A minibinder on the edge of a methyltransferase strand

The starting design is an 80-residue minibinder that lays its first strand alongside a strand of its target, a SAM-dependent methyltransferase from Actinomycetes, and rests its second helix next to that pairing.

Target sequence: MGHRGSGPGRPSLIRAANVLRQYDEGEVAAVWRRLCARLAPDGLLVEGTCDEIGRRHVWVALGPEGPRTVTFATRLGSLERPSDLAERLPKALIHRNVPGEPVHAFLRDFDRAWAAASPYASLGARQRWIATARALAGEWPLTDGERRWRQGELTVRWDALRPSGP

Starting design: DDDDDEIDEAVERFLERFLRKAEDAPIADLFNEQRRSLRSQIRQVIRAYPGRVTVTLILQDPDADDDEPPSELEAEIEFR

This is the structural model for those sequences.
């Protein structure tokens, strides 16, 4: 047992933001397993990367069984295009934004949907984001809806974005 | 139709208490700057745990050695 306090109960949520920057992609799964083992039943590990001012955050949500979803979160009005969020991809995905990988295809489709939603820009960034998410929901397995989209979030199943190989 | 407002209020009370407990200024500054994403993540868990959630925040010193464990902060949100 290390001297780290793990507390008397098991956490419902573990948030690890910007913690894996120094790790190699191949080390991520072991770190995730170690953290997930600490969770309460039905608990959640959130591991991801955010910028210093909280404007952009991309995270993987994991249950005890492994990764479930990826969330892209942005301060509405701060983006020129959704692929600007690629710089905040977590370690598991950041080096996979290349042709042939699912996360690259997703971000390309995200940008296309955003461009197609340009008529909504006069109604504000929130309405454009919502229109973008609706278009993506037709092609990608989004797990959230307007309640979260309105907050500048968009969540997609991990299996849709997971790396295709080692 | 008021569920989001209740969640937001509970999260804000939690963050205010949590930041008052964090006497380490570098940790408090980091936490303040990431407040928005933290609110979103706590909100996602509160719905799965409608009575009470325990949150662990893991903070890594950017200058830490590879074998040095990150710092952890723990707090509890009670929600009704």
């Amino acid at each position: 047992m290390g001297h780290r306090g793990s507390g008397p109960g098991r956490p419902s949520l573990i948030r690890a933001a910007n913690v894996l920057r120094q790790y190699d992609e191949g080390e991520v799964a072991a770190v995730w397993r170690r953290l997930c083992a600490r969770l309460a039943p039905d608990g959640l590990l959130v591991e991801g990367t955010c910028d210093e001012i909280g404007r952009r955050h991309v995270w993987v949500a994991l249950g005890p069984e492994g990764p479930r979803t990826v969330t892209f979160a942005t301060r509405l009005g701060s983006l020129e295009r959704p692929s600007d969020l690629a710089e905040r991809l977590p370690k598991a995905l950041i080096h996979r934004n290349v042709p042939g990988e699912p996360v690259h295809a997703f971000l390309r489709d995200f940008d296309r949907a955003w461009a197609a939603a340009s008529p909504y820009a006069s109604l504000g960034a929130r309405q454009r984001w919502i229109a973008t998410a609706r278009a993506l929901a037709g092609e990608w397995p989004l797990t959230d809806g307007e309640r979260r989209w309105r907050q500048g979030e968009l969540t997609v199943r991990w299996d849709a974005l997971r790396p295709s190989g080692p | 139709d008021d569920d989001d407002d209740e969640i937001d209020e509970a999260v804000e009370r939690f963050l205010e208490r949590f930041l008052r407990k964090a006497e380490d200024a570098p940790i408090a500054d980091l936490f303040n700057e990431q407040r928005r994403s933290l609110r979103s993540q706590i909100r996602q868990v509160i719905r799965a745990y409608p009575g009470r959630v325990t949150v662990t925040l893991i903070l890594q010193d950017p200058d830490a050695d590879d074998d040095e464990p990150p710092s952890e902060l723990e707090a509890e949100i009670e929600f009704r």

Binder T54, T56 and I58 form backbone hydrogen bonds with the target stretch from S12 to R15. From the helix, binder Q34, S37 and Q41 hydrogen-bond to target R15, while L38 lies against it. Farther out, binder D4 and E72 make salt bridges with target R147 and R38, respectively. All the structures and binding outcomes here come from computation, and none has been measured.

The first variant changes R to H at position 36, in the binder's second helix, and is predicted to be harmless, with no real change from the start. Arginine hydrogen-bonds to the backbone of target T74 and Q151, whereas the shorter histidine simply rests against Q151. Those bonds appear dispensable, and the starting design remains the best design so far.

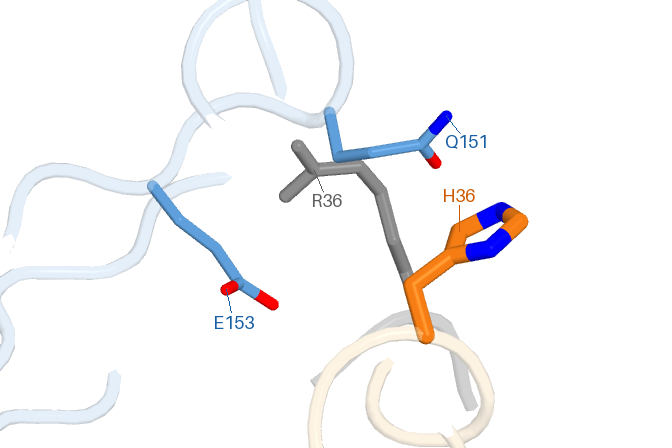
R to H at position 36 near target Q151 and E153, with the old binder overlaid on the new pose, the old side chain in gray, the new in orange and target residues in blue. Only one of the repeated predictions is pictured each time, with dashes for its possible hydrogen bonds; the text counts only contacts that most of the models share.

Changing I to P at position 42, in the same helix, is predicted to be harmful. Isoleucine only grazes target L13, and the proline variant cannot be placed reliably on the target. Proline lacks the backbone NH that a helix needs, so it may distort the segment carrying the neighboring contacts. Isoleucine stays.

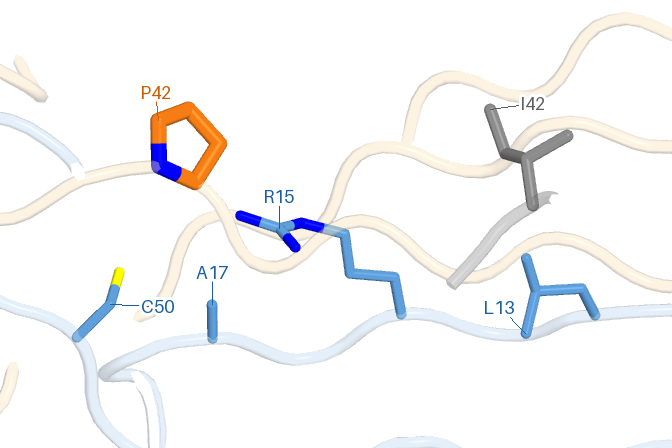
I to P at position 42, with the variant overlaid on the earlier pose near target L13, R15, A17 and C50.

D to A at position 4, in the binder's first helix, is predicted to be harmless and leaves the design about level. The salt bridge with target R147 disappears, and alanine hardly reaches that residue. An outlying charge pair may be worth little when water can satisfy both partners. The substitution is not kept.

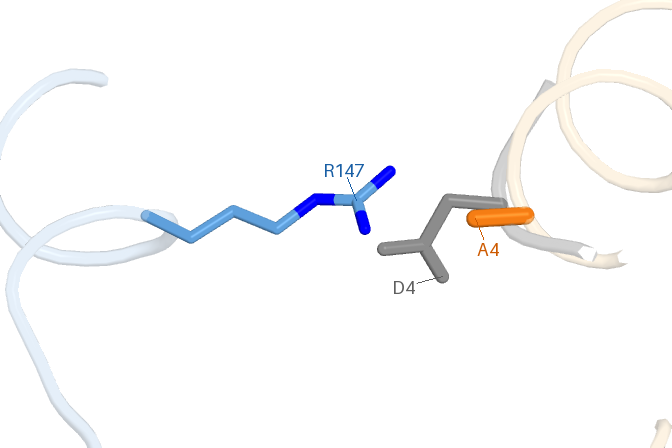
D to A at position 4 beside target R147, with the old binder overlaid on the new pose.

Back in the second helix, V to L at position 45 is predicted to make no real difference. Valine nestles against target S12, L13 and L44. Leucine keeps only L13, and binder Y49 loses touch with target S12. The remaining hydrophobic contact may be enough, but with nothing gained, valine stays.

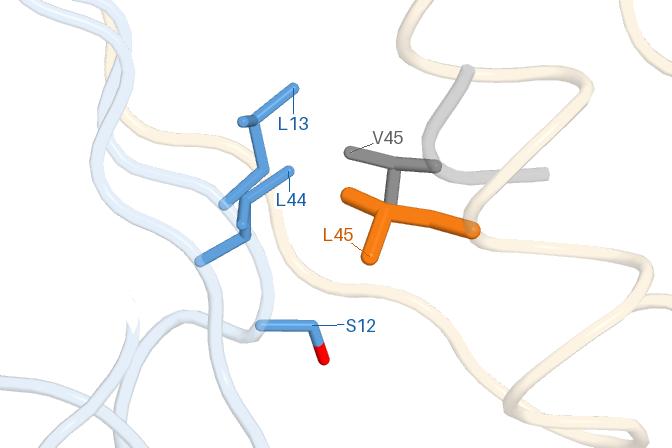
V to L at position 45 among target S12, L13 and L44.

The prediction for Q to Y at position 34, also in that helix, is neutral. Glutamine hydrogen-bonds to target R15 and touches C50. Tyrosine keeps C50, gives up the R15 bond, and reaches A17 and a hydrogen bond with N18, while binder D66 meets target Q22. Gains and losses plausibly cancel, and glutamine is retained.

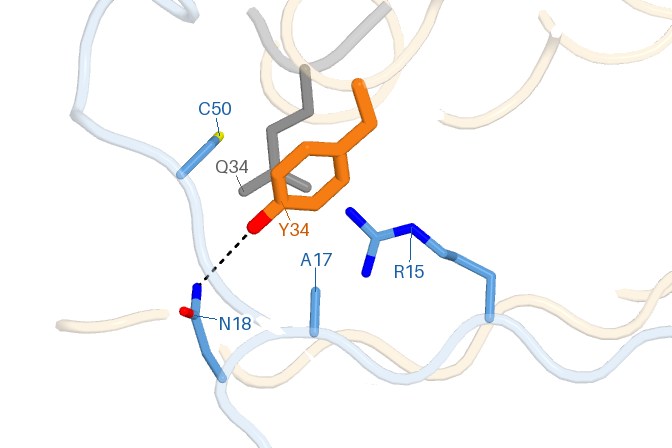
Q to Y at position 34 with target R15, A17, N18 and C50.

R to Y at position 36 is predicted to be harmless, with no gain either. Arginine's bonds to the backbone of target T74 and Q151 go, and tyrosine finds no lasting partner. As with histidine, this suggests that the position contributes little. The starting design carries on.

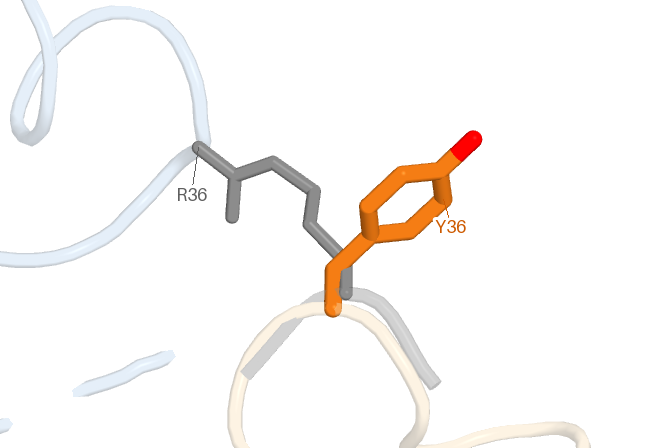
R to Y at position 36, with the old binder overlaid on the new pose and no target residue near enough to draw.

In the binder's pairing strand, T to Y at position 56 leaves predicted binding much the same. Both residues touch target P11 and make backbone bonds with L13 and R15. The ring also reaches target I14 and R38, but binder I58 loses I14 and binder E72 loses its salt bridge to R38. The tyrosine seems mostly to take over its neighbors' partners, and it is not adopted.

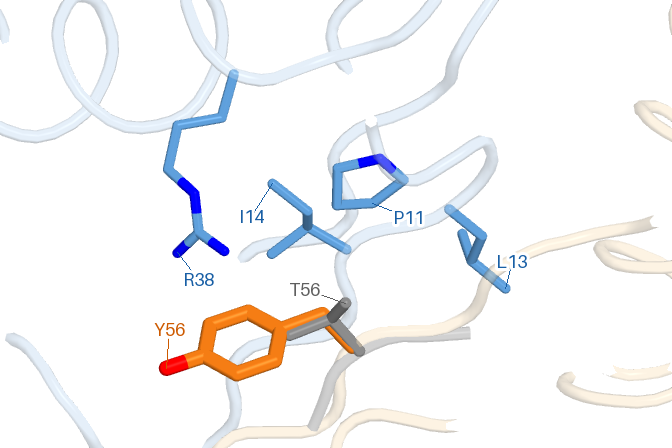
T to Y at position 56 with target P11, L13, I14 and R38.

L to I at position 38, in the second helix, is predicted to be very helpful. Both side chains lie against target R15, and elsewhere binder R36 loses its bond to target T74, so the contacts do not explain the large gain. Isoleucine branches closer to the backbone and might fit the arginine's long side chain more snugly, but that is a guess. This variant becomes the best design so far.

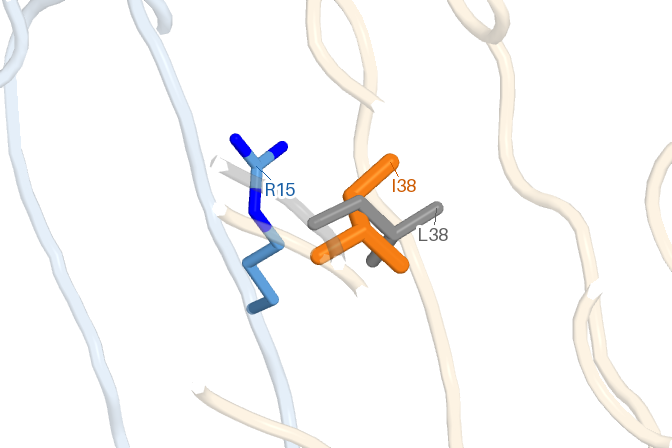
L to I at position 38 against target R15.

D to A at position 61, in the loop after the pairing strand, is predicted to be very harmful. Aspartate only brushes target R21, while alanine makes a backbone hydrogen bond to it, and binder E33 comes against target E52. The contacts offer no clear reason for so large a loss. Aspartate may help shape the loop or complement the nearby arginine's charge, and it stays.

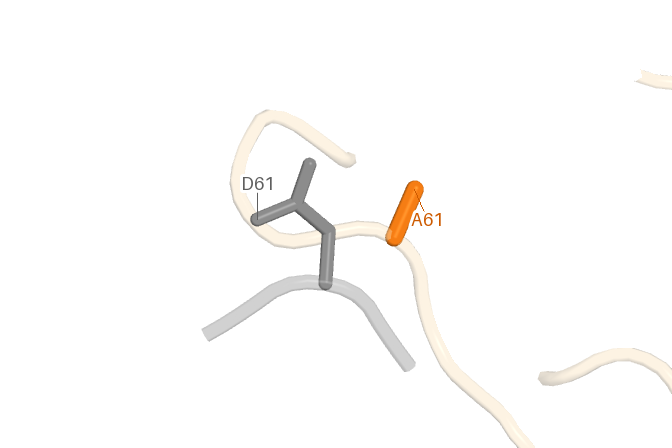
D to A at position 61, with no target residue near enough to draw.

Shortening Q to N at position 41, in the second helix, is predicted to be helpful. Asparagine keeps glutamine's hydrogen bond to target R15 and its contact with R15 and V46, but no longer reaches W59. The shorter amide may make the same bond with less flexibility to give up. It joins I38 in the best design so far.

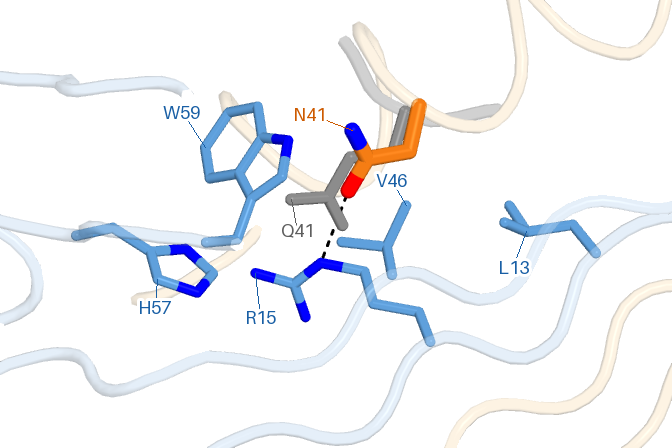
Q to N at position 41 with target L13, R15, V46, H57 and W59.

P to A at position 62, in the loop, is predicted to be harmless but no improvement. Proline touches target N18 and E52, alanine touches D51 and E52, and both bond to R21 through the backbone. That bond needs no particular side chain, which may explain the tolerance. Proline is kept.

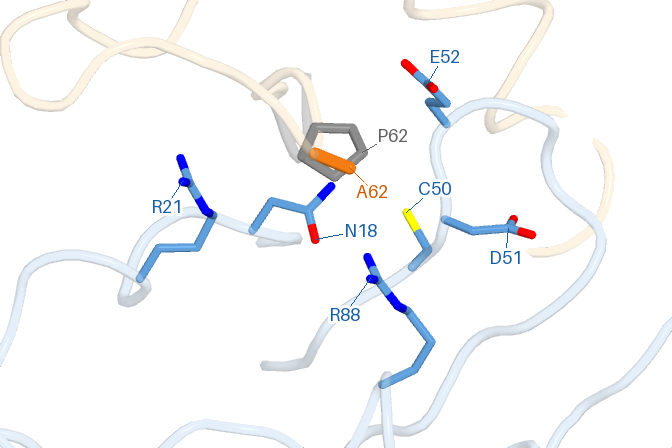
P to A at position 62 with target N18, R21, C50, D51, E52 and R88.

In the pairing strand, I to K at position 58 is predicted to be harmful. Isoleucine covers target I14, A16 and V19. Lysine preserves the backbone bonds to R15 and A17 and touches A16 and L35, but leaves I14 and V19 and brings its positive charge near target R38. Poorer cover of a hydrophobic patch and charge repulsion are both likely costs, so isoleucine stays.

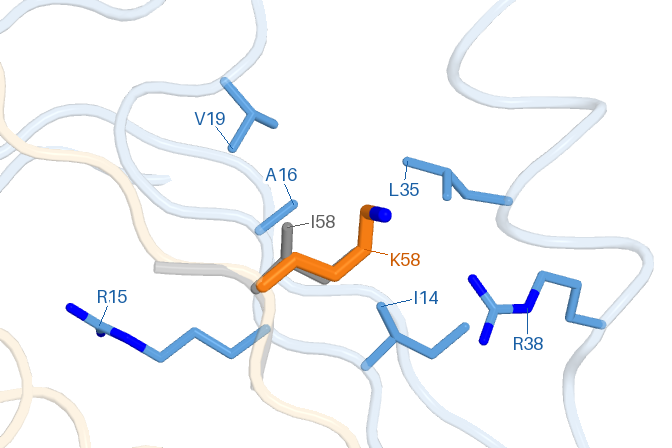
I to K at position 58 with target I14, R15, A16, V19, L35 and R38.

With R to L at position 36, the predicted effect is negligible. By now the arginine bonds only to the backbone of target Q151, and leucine makes no persistent contact. Histidine, tyrosine and leucine are all tolerated, so the interface seems not to depend on this side chain. Arginine remains.

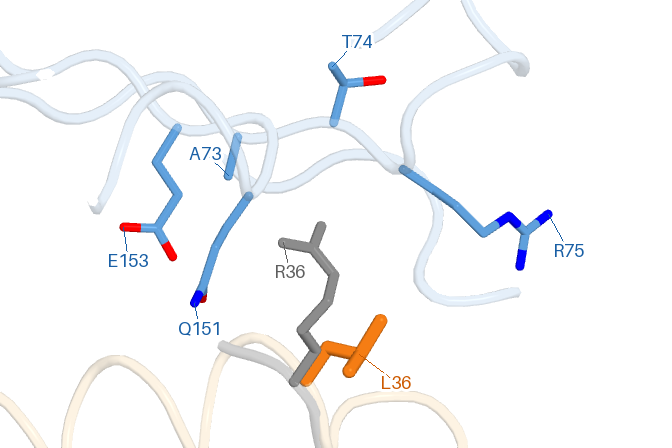
R to L at position 36 near target A73, T74, R75, Q151 and E153.

Y to H at position 49, in the loop between the second helix and the pairing strand, is predicted to be harmless, leaving the design on a par. Tyrosine touches target S12 and D42 and bonds to the backbone of P41 and D42. Histidine concentrates on D42, bonding to both its backbone and its side chain. Either polar ring seems able to serve this target loop, and tyrosine is retained.

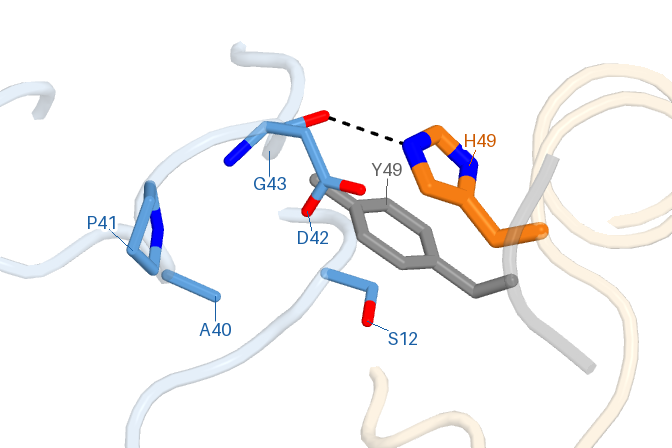
Y to H at position 49 with target S12, A40, P41, D42 and G43.

N to L at position 41 is predicted to be very harmful. Leucine is similar in size and touches target L13 as well as R15 and V46, but cannot hydrogen-bond to R15. Glutamine and asparagine both make that bond, which suggests that the arginine needs a polar partner here more than extra hydrophobic contact. Asparagine stays.

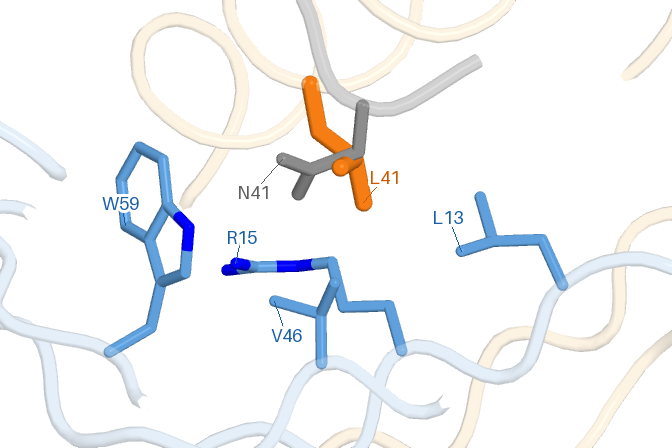
N to L at position 41 with target L13, R15, V46 and W59.

E to A at position 33, in the second helix, is predicted to be helpful. Glutamate skims target E52, I53 and G54, whereas alanine settles against I53, although binder N41 no longer lies as closely against target R15. Removing a negative charge near E52 and offering I53 a methyl group may both contribute. The substitution is kept.

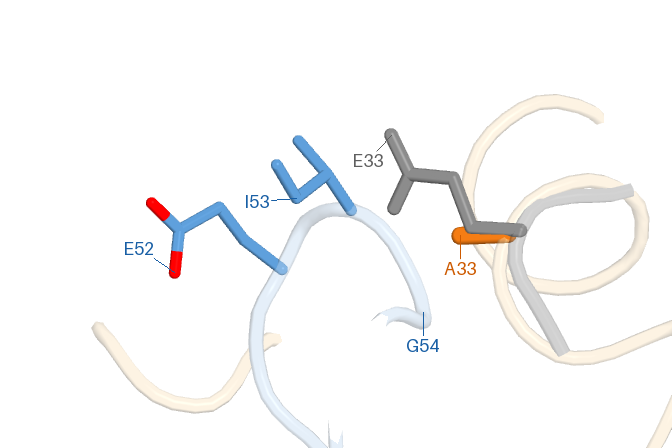
E to A at position 33 beside target E52, I53 and G54.

The best design overall carries A33, I38 and N41. It is predicted to bind far better than the start, and its interface is modelled with confidence.

Final design: DDDDDEIDEAVERFLERFLRKAEDAPIADLFNAQRRSIRSNIRQVIRAYPGRVTVTLILQDPDADDDEPPSELEAEIEFR

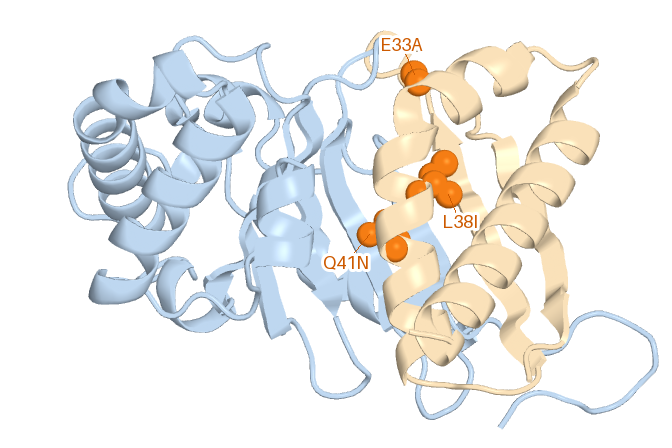
The whole final complex, with the target in pale blue, the binder in pale orange and the side chains that differ from the start as orange spheres.

Against this target, the predictions favor a binder strand that pairs with target S12 to A17, through binder positions 54, 56, 58 and 60, beside a helix that surrounds target R15. In that helix they favor isoleucine over leucine at 38 and a short amide at 41, with Q34 and S37 also bonding to R15 and V45 covering target L13 and L44. They prefer a small nonpolar residue at 33, facing target I53, a hydrophobic one at 58, over target I14 and A16, and aspartate over alanine at 61.

Binder position 36 accepts varied side chains, and 4, 34, 45, 49, 56 and 62 each tolerate the alternative tried. The predictions argue against proline at 42, a positive charge at 58 near target R38, and above all losing the aspartate at 61 or trading the hydrogen bond from 41 to target R15 for hydrophobic bulk.